# Tuning a minibinder against a PTS EIIB domain

The starting design is a 64-residue helical minibinder that rests its first and third helices against a PTS EIIB type-1 domain-containing protein from Pasteurellaceae.

Starting design: SLSKAFAYDMTQKLDPIDDELERKVKAGTFTEADFDRMSRNFSGAQRRLFRRLVDENIAYARAN

Target: MFGLFKKTTKTESNETLPIDPADLLKALGGEGNIEQISSCITRLRAKLKDLSKVDSEALKTLGAAEVVNVSSGVQAIFGPLSADYAQALNKLLTKE

Backbone model:
């Protein structure tokens, strides 16, 4: 199939994700709770305003092996999908 | 609480190796010697998680 730079049949990378990025957003406490989203090869990194709004069990259900509170946010061990999730979240945060 | 300490400790151990891990996985040059060296100070459970992360990243890089 055609996917521009993808190995699937869709046109956007976030359309092949195993989970809905809106569920990630909700688990992080919603759009208003997020200051910055980034990633590394093993983890999704979220700088957040209020850590008490984070639903760590939801993040684990969504596929994070572990969720770690750090001084300004959380890190979720999603493995190789971390960058794809960061991209999808940042797309939602910029509003389509 | 033990799970929280485990997870925090794991991320601290991943921080210094993230860049090298990414570079070698994407270049296809990651070896078992790299695995042993990078995980020298990991607990057994941390090493099992690290093995999974490495394998998933290699498979992802091959598919993408």
């Amino acid at each position: 199939m055609f996917g521009l730079f993808k190995k699937t049949t869709k046109t956007e990378s976030n359309e092949t994700l195993p989970i809905d990025p809106a569920d990630l957003l909700k688990a992080l406490g919603g759009e208003g709770n997020i200051e910055q989203i980034s990633s590394c090869i093993t983890r999704l990194r979220a700088k957040l305003k209020d850590l008490s709004k984070v639903d760590s069990e939801a993040l684990k259900t969504l596929g994070a092996a572990e969720v770690v509170n750090v001084s300004s946010g959380v890190q979720a061990i999603f493995g190789p999908l971390s960058a794809d999730y960061a991209q999808a979240l940042n797309k939602l945060l910029t509003k389509e | 609480s033990l799970s929280k300490a485990f997870a925090y400790d794991m991320t601290q151990k991943l921080d210094p190796i993230d860049d090298e891990l990414e570079r070698k996985v994407k270049a296809g040059t990651f070896t078992e010697a790299d695995f042993d060296r990078m995980s020298r100070n990991f607990s057994g459970a941390q090493r099992r998680l690290f093995r999974r992360l490495v394998d998933e990243n290699i498979a992802y890089a091959r598919a993408n």

Binder helix 1 crosses the target's strands, meeting Glu66, Val68, Arg43, Arg45 and Cys40, and reaches the target's loop residue Ile41. Helix 3 lies against the target's Ile41, Thr42, Ile77, Pro80 and Asp84.

Every structure and binding verdict here is a computed prediction, not a measurement. Each design is compared with its parent, the best design so far. Residues belong to the binder unless identified as the target's.

## Design 1

Q: Met10 has no steady target contact, and Leu49 grazes target Ala65 and Ile77. If we introduce M10F/L49A, should we expect the binder to improve?

A: No, expect a steep decline. Phe10 packs against target Ile77, while Ala49 has no lasting contact. Trimming Leu49 may remove support that the new ring cannot replace, though neither swap is tested alone.

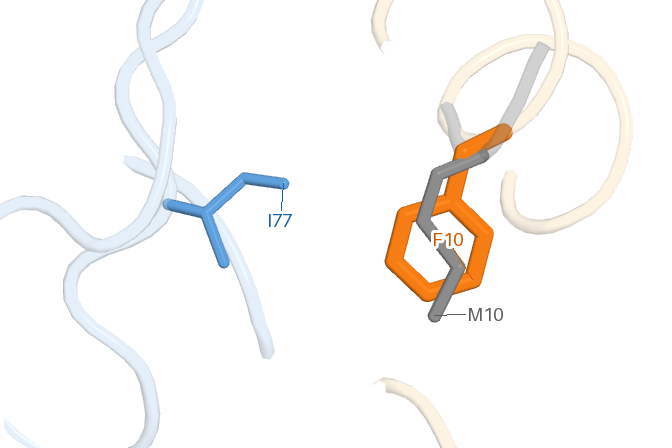
M10F beside target Ile77, with the old side chain gray, the new one orange and the target residue blue. These views use one predicted model apiece and draw its polar contacts as dashes; the text follows the consensus of the predictions, so the two can differ.

## Design 2

Q: Leu53 rests on target Thr42 and Ile77, and Glu56 on target Pro80. Would L53M/E56Q bind better or worse than the parent?

A: Much worse, by prediction. The binder cannot be placed reliably, so its new contacts are unknown. Flexible methionine may fit the patch less snugly than branched leucine.

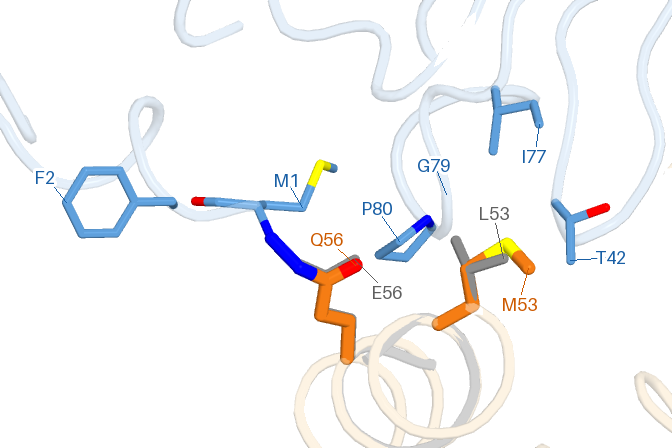
L53M/E56Q with target residues including Thr42, Ile77 and Pro80.

## Design 3

Q: Tyr8 lies against target Val68, Tyr60 touches target Pro80 and hydrogen-bonds to target Asp84, and Ala63 has no steady partner. Which binds more strongly, Y8V/Y60W/A63E or the parent?

A: The parent, by a wide predicted margin. Val8 still meets target Val68, Trp60 covers target Pro80 and Leu81, and Thr11 gains target Ile77. Tryptophan lacks tyrosine's hydroxyl, and the lost hydrogen bond may outweigh the added packing.

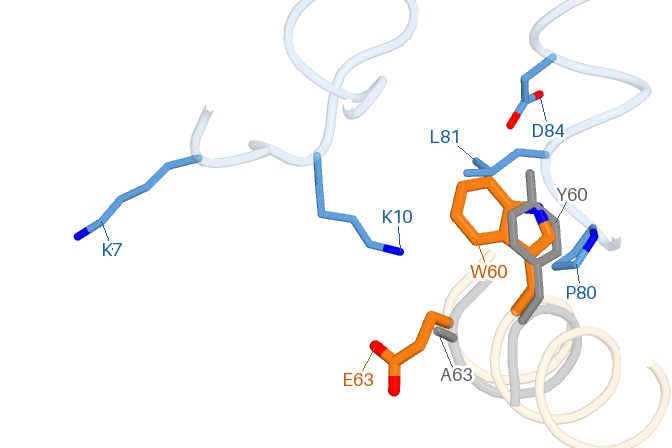
Y60W/A63E with target residues including Pro80, Leu81 and Asp84.

## Design 4

Q: Tyr8 contacts target Val68, and Leu49 skims target Ala65 and Ile77. Asn57 sits against target Ile41 and Pro80, hydrogen-bonding to the former's backbone. With Y8R/L49R/N57Q, does the binder hold on any differently?

A: Yes, it is predicted to lose much of its hold, and no dependable pose emerges. The arginines bring charge to nonpolar patches, and the longer glutamine may overshoot the backbone hydrogen bond.

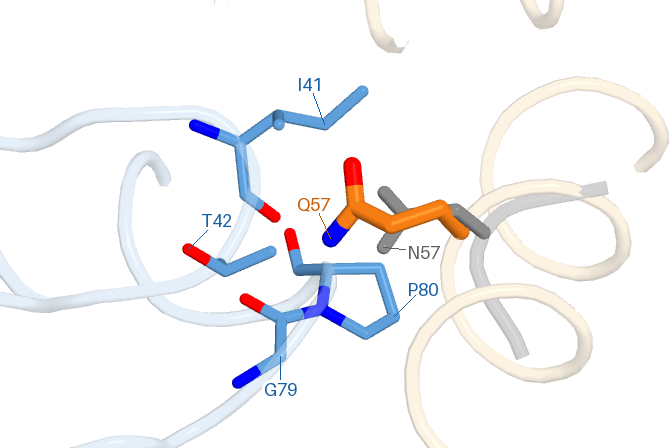
N57Q laid onto the parent's pose, with target Ile41, Thr42, Gly79 and Pro80.

## Design 5

Q: Tyr8 meets target Val68, Glu22 leans on target Ile41, and Leu53 covers target Thr42 and Ile77. How does Y8M/E22A/L53M alter the interaction?

A: The modelled interaction is greatly diminished, with the binder's position uncertain. L53M also appears in design 2, which casts suspicion on it, but removing the ring at 8 or shortening position 22 could cost packing too.

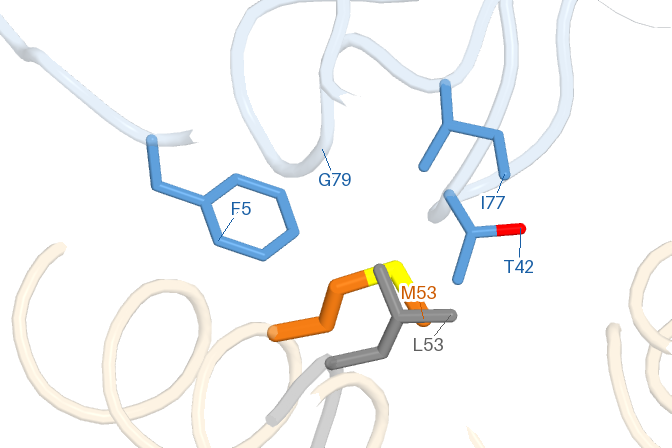
L53M with target Phe5, Thr42, Ile77 and Gly79.

## Design 6

Q: Glu22 touches target Ile41, while Tyr60 engages target Pro80 and Asp84. Should we expect E22N/Y60L to improve the binder?

A: No, expect a large decline. The model settles on no clear arrangement. Leucine cannot supply tyrosine's hydrogen bond, and asparagine offers target Ile41 less carbon surface, so both swaps may contribute.

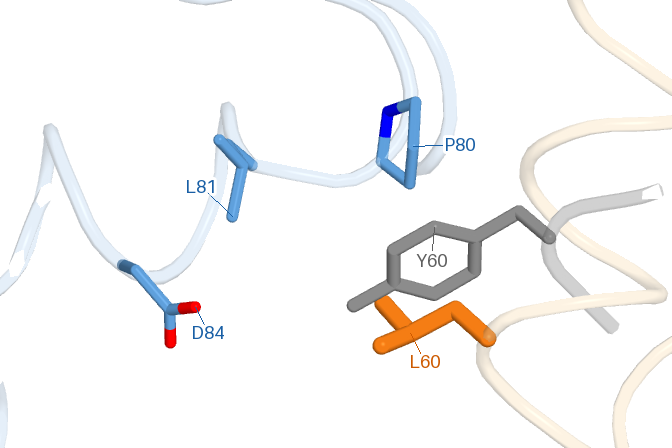
Y60L with target Pro80, Leu81 and Asp84.

## Design 7

Q: Ala7 contacts target Glu66, and Val25 target Ile41. Asp18 touches target Cys40 and forms salt bridges with target Arg43 and Arg45. Would A7W/D18M/V25A bind better or worse than the parent?

A: Far worse in the prediction, which yields no trustworthy pose. Taking an acid away from two arginines is a plausible cause, although the size changes at 7 and 25 could also matter.

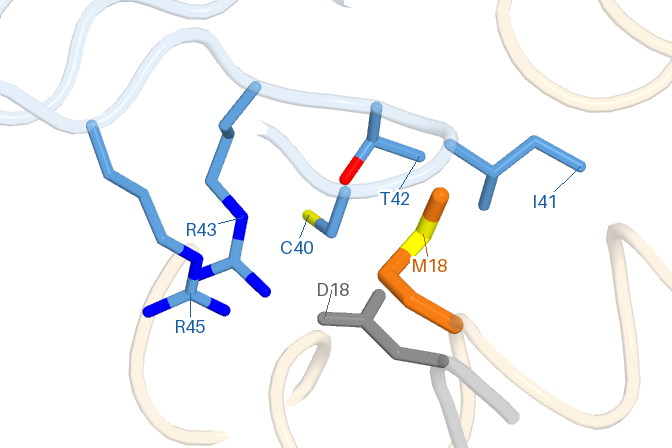
D18M laid onto the parent's pose, with target residues including Cys40, Arg43 and Arg45.

## Design 8

Q: Phe6 has no stable target contact, Asp18 pairs with target Arg43 and Arg45, and Leu21 rests on target Ile41. Rank F6K/D18N/L21Q against the parent: which binds more strongly?

A: The parent is predicted to be much stronger. The pose shifts, with Asn18 touching target Cys40 and Ile41, and Lys6 and Gln21 holding nothing steadily. Asparagine keeps aspartate's size but not its charge, so lost salt bridges probably compound the loss of leucine's packing.

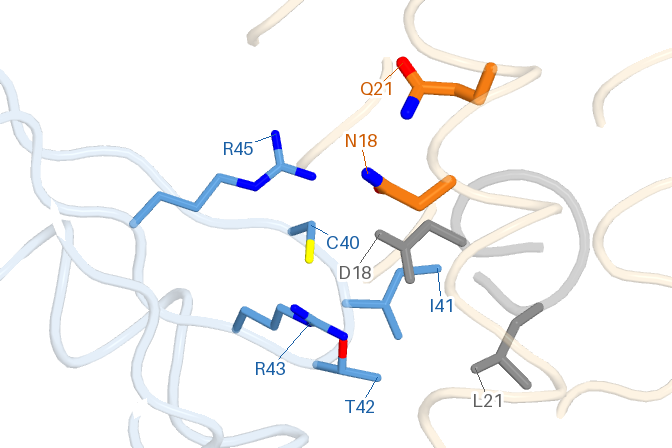
D18N/L21Q with target residues including Cys40, Ile41, Arg43 and Arg45.

## Design 9

Q: Tyr60 spans target Pro80 and Asp84, while the terminal Asn64 has no regular partner. If we swap in Y60T/N64Y, does the binder's hold change?

A: Yes, its predicted hold drops sharply. Thr60 keeps target Pro80 but loses the bond to target Asp84, and Tyr64 adds no steady contact. Threonine's hydroxyl probably sits too close to the backbone to reach the acid.

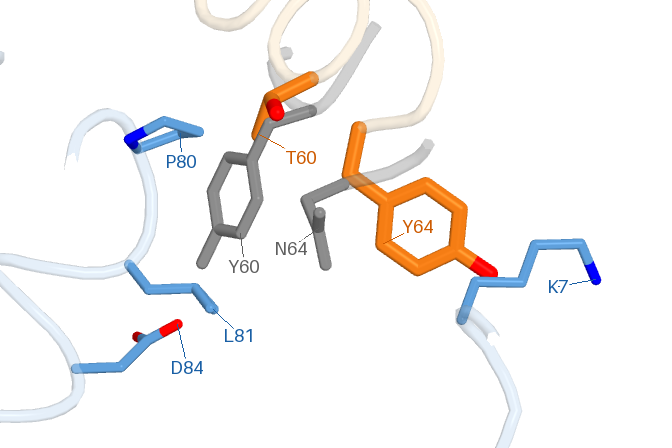
Y60T/N64Y with target Lys7, Pro80, Leu81 and Asp84.

## Design 10

Q: Thr11 packs against target Arg43 and Val68, with a backbone hydrogen bond to that arginine. Asp18 meets target Cys40, Arg43 and Arg45. How does T11V/D18E alter the interaction?

A: The predicted interaction is enhanced, and this design becomes the parent. Val11 keeps the packing without the hydrogen bond. Glu18 keeps target Cys40 and the salt bridge to target Arg43, loses target Arg45, and adds packing and a hydrogen bond at target Thr42. Leu14 eases away from target Arg43. A longer acid and a greasier position 11 may both help, but their effects cannot be separated.

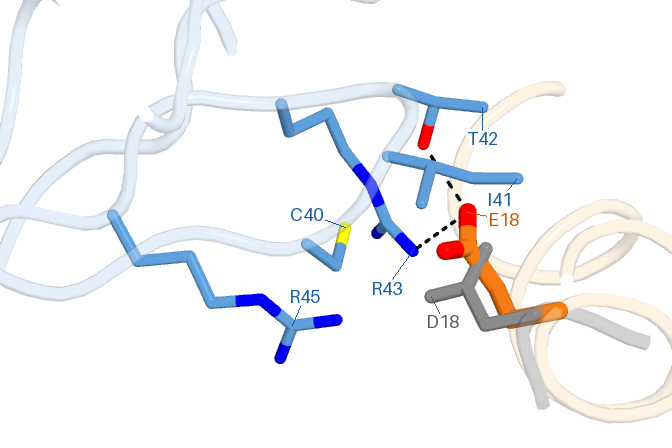
D18E with target Cys40, Ile41, Thr42, Arg43 and Arg45.

## Design 11

Q: Ser3 has no steady partner, Glu18 engages target Cys40, Thr42 and Arg43, and Tyr60 meets target Pro80 and Asp84. If we introduce S3Q/E18M/Y60L, should we expect improvement?

A: No, expect a major decline. The binder finds no convincing placement, perhaps because both contacting helices lose a polar anchor at once.

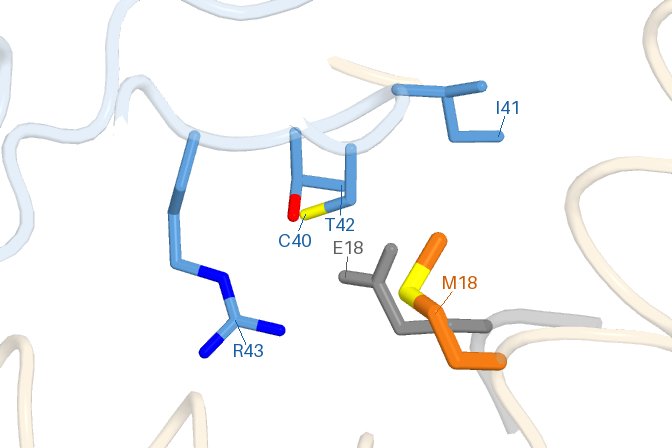
E18M laid onto the parent's pose, with target Cys40, Ile41, Thr42 and Arg43.

## Design 12

Q: Tyr8 rests on target Val68, Glu18 holds target Cys40, Thr42 and Arg43, and Leu49 brushes target Ala65, Glu66 and Ile77. Would Y8L/E18P/L49M bind better or worse than the parent?

A: It is predicted to bind much worse. In a changed pose, Leu8 meets target Ala65, Met49 meets target Pro80, and Pro18 only grazes target Thr42. Proline removes the charge and probably distorts helix 1.

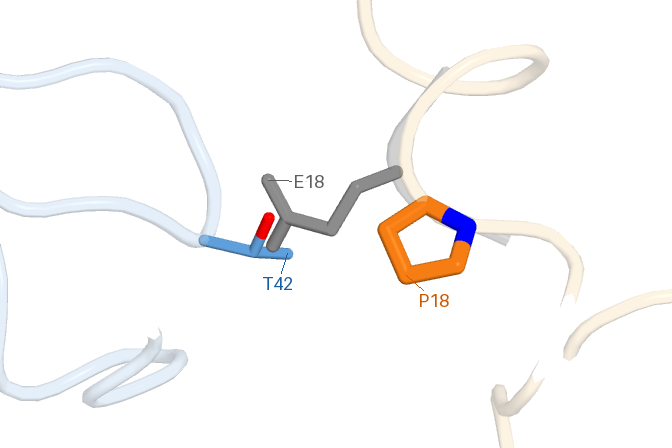
E18P beside target Thr42, with the parent laid onto the variant's pose.

## Design 13

Q: Asp15 forms salt bridges with target Arg43 and Arg45, Glu18 also pairs with target Arg43, and Leu21 covers target Ile41. Which binds more strongly, D15E/E18W/L21N or the parent?

A: The prediction heavily favors the parent and leaves the variant's pose unresolved. Position 15 stays acidic, so the bulky ring at 18 and the polar group at 21 seem the likelier causes.

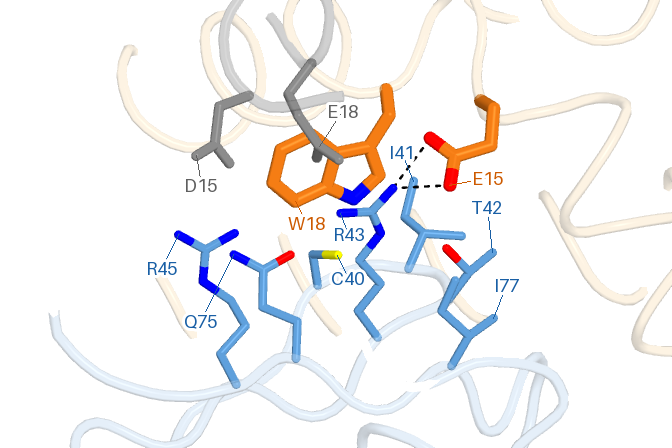
D15E/E18W with target residues including Cys40, Thr42, Arg43 and Arg45.

## Design 14

Q: Leu14 lightly touches target Thr42 and Arg43, both partners of Glu18, and Leu49 skims target Ala65, Glu66 and Ile77. With L14E/E18L/L49W, does the binder hold on any differently?

A: Yes, its computed hold is far weaker, with no reliable pose to inspect. An acid at 14 apparently cannot stand in for the one at 18 here, though tryptophan may also crowd position 49.

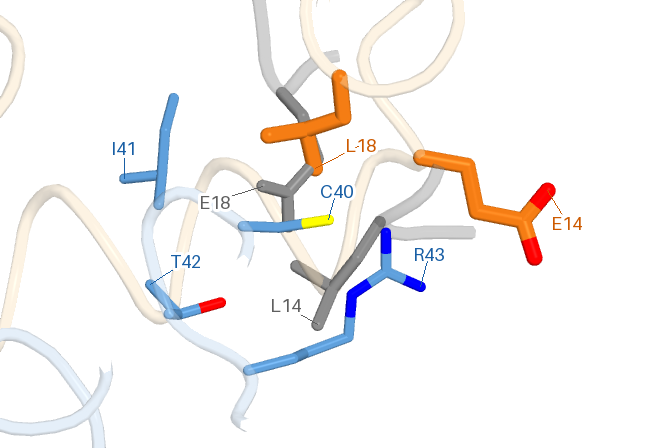
L14E/E18L with target Cys40, Ile41, Thr42 and Arg43.

## Design 15

Q: Leu14 just reaches target Thr42 and Arg43, and Glu22 lies against target Ile41. How does L14F/E22Q alter the interaction?

A: The predicted interaction is sharply diminished. Phe14 packs against target Thr42, Gln22 keeps target Ile41, and Ala59 picks up target Phe2. These contacts do not explain the drop.

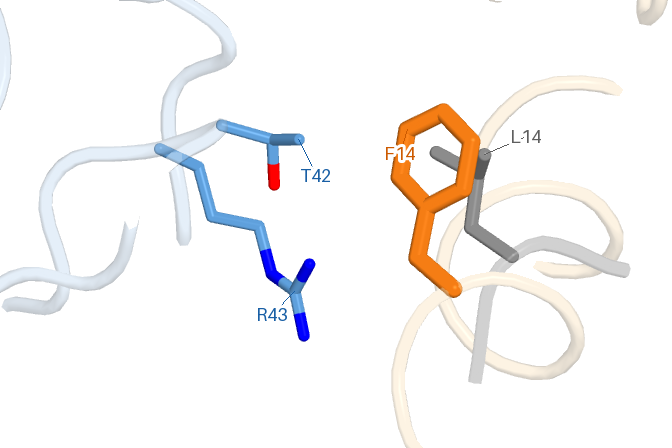
L14F with target Thr42 and Arg43.

## Design 16

Q: Glu18 pairs with target Arg43, Leu53 covers target Thr42 and Ile77, and Asn57 bonds to the backbone of target Ile41. Should we expect E18Q/L53D/N57Y to improve the binder?

A: No, expect a severe decline, with the binding geometry uncertain. Neutralizing the acid, placing charge against isoleucine and replacing a compact amide with a ring could each be costly.

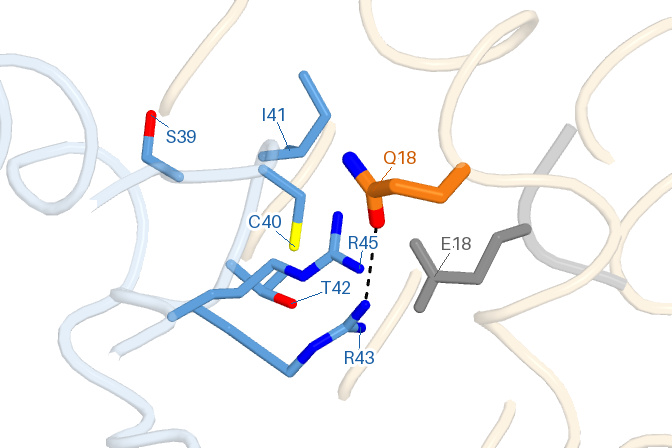
E18Q with target residues including Cys40, Thr42, Arg43 and Arg45.

## Design 17

Q: Val11 sits against target Arg43 and Val68, Glu18 engages target Cys40, Thr42 and Arg43, and Arg52 grazes target Ala65. Would V11E/E18Y/R52V bind better or worse than the parent?

A: Far worse, according to the model, which cannot place it with confidence. Tyrosine gives up the salt bridge, and glutamate may be poorly suited to packing against target Val68.

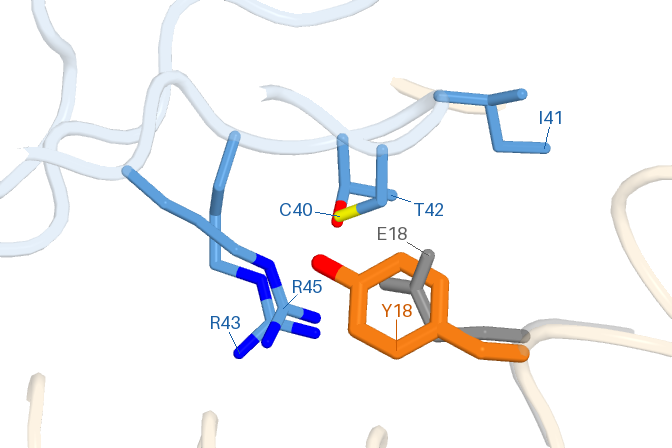
E18Y laid onto the parent's pose, with target residues including Thr42, Arg43 and Arg45.

## Design 18

Q: In the parent, Met10, Pro16 and Val25 all lack steady target contacts. Rank M10F/P16K/V25I against the parent: which binds more strongly?

A: The variant is predicted to be stronger and becomes the parent. Phe10 packs against target Ile77, Ile25 brushes target Ile41, and Lys16 has no steady partner. Val11 gains a backbone hydrogen bond to target Arg43, and Leu14 settles back against that arginine.

The ring may add useful hydrophobic packing, while removing proline may steady helix 1. M10F also appears in design 1, with the opposite outcome, so context matters and no single swap earns the credit.

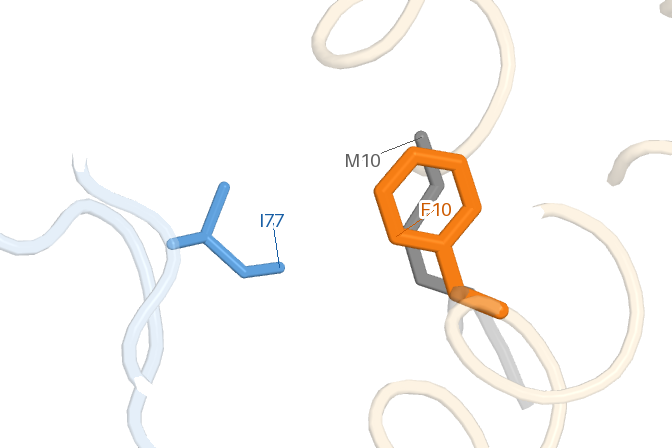
M10F beside target Ile77.

## Design 19

Q: Ser1 grazes target Glu66, Glu22 leans on target Ile41, and Leu53 covers target Thr42 and Ile77. If we swap in S1Y/E22V/L53T, does the binder's hold change?

A: Yes, a large loss of hold is predicted. Tyr1 has no lasting contact, Val22 keeps target Ile41, and Thr53 keeps target Thr42 but loses target Ile77. Threonine may be too short and polar for this patch, and losing Glu22 could also count.

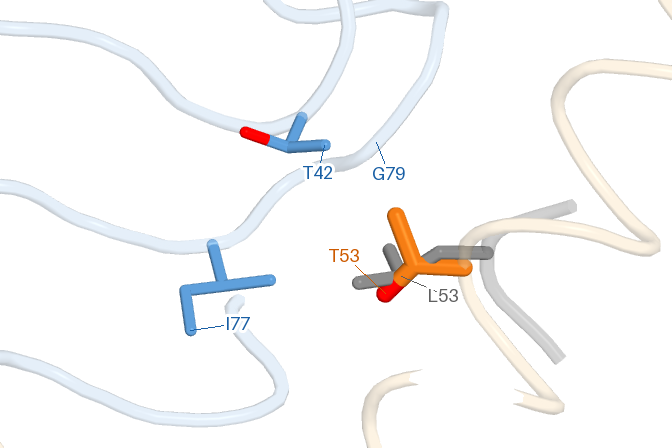
L53T with target Thr42, Ile77 and Gly79.

## The resulting binder

Design 18 is the best overall, with predicted binding far better than the start's. It carries T11V/D18E from design 10, together with M10F/P16K/V25I.

Final design: SLSKAFAYDFVQKLDKIEDELERKIKAGTFTEADFDRMSRNFSGAQRRLFRRLVDENIAYARAN

In its confidently modelled interface, Glu18 forms salt bridges with both target Arg43 and Arg45, and its hydrogen bond to target Thr42 is no longer seen. Leu2 contributes packing and a backbone hydrogen bond at target Glu66, and Leu49 rests on target Ala65.

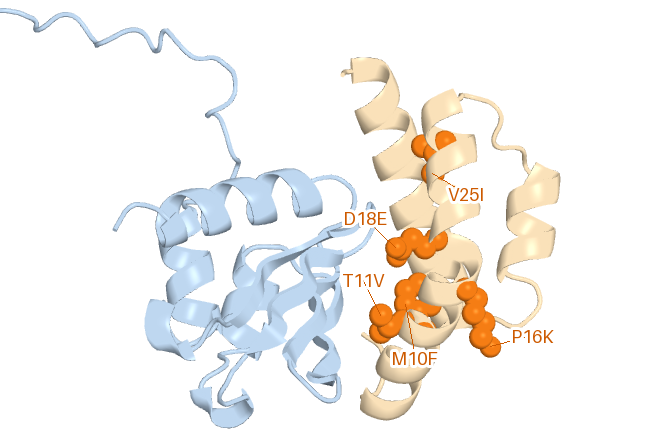
The final complex, with the target pale blue, the binder pale orange and side chains that differ from the start as orange spheres.

## What this target wants

The predictions favor acids at binder positions 15 and 18, facing target Arg43 and Arg45, with nonpolar packing on either side. Tyr8 and Val11 cover target Val68, Phe10 and Leu53 cover target Ile77, and Leu14 lies along target Arg43. Leu21 and Glu22 flank target Ile41. On helix 3, the favored polar side chains combine packing at target Pro80 with a hydrogen bond: Asn57 to the backbone of target Ile41, and Tyr60 to target Asp84.

Because every design combines swaps, the cautions are inferences. The predictions disfavor any uncharged residue at 18, polar residues at 21 or 53, and replacing Tyr60. Every design that replaces Tyr8, Leu14, Glu22, Leu49, Leu53 or Asn57 also fares much worse. The favored designs keep these residues and the acidic pair, and pack hydrophobic side chains around them.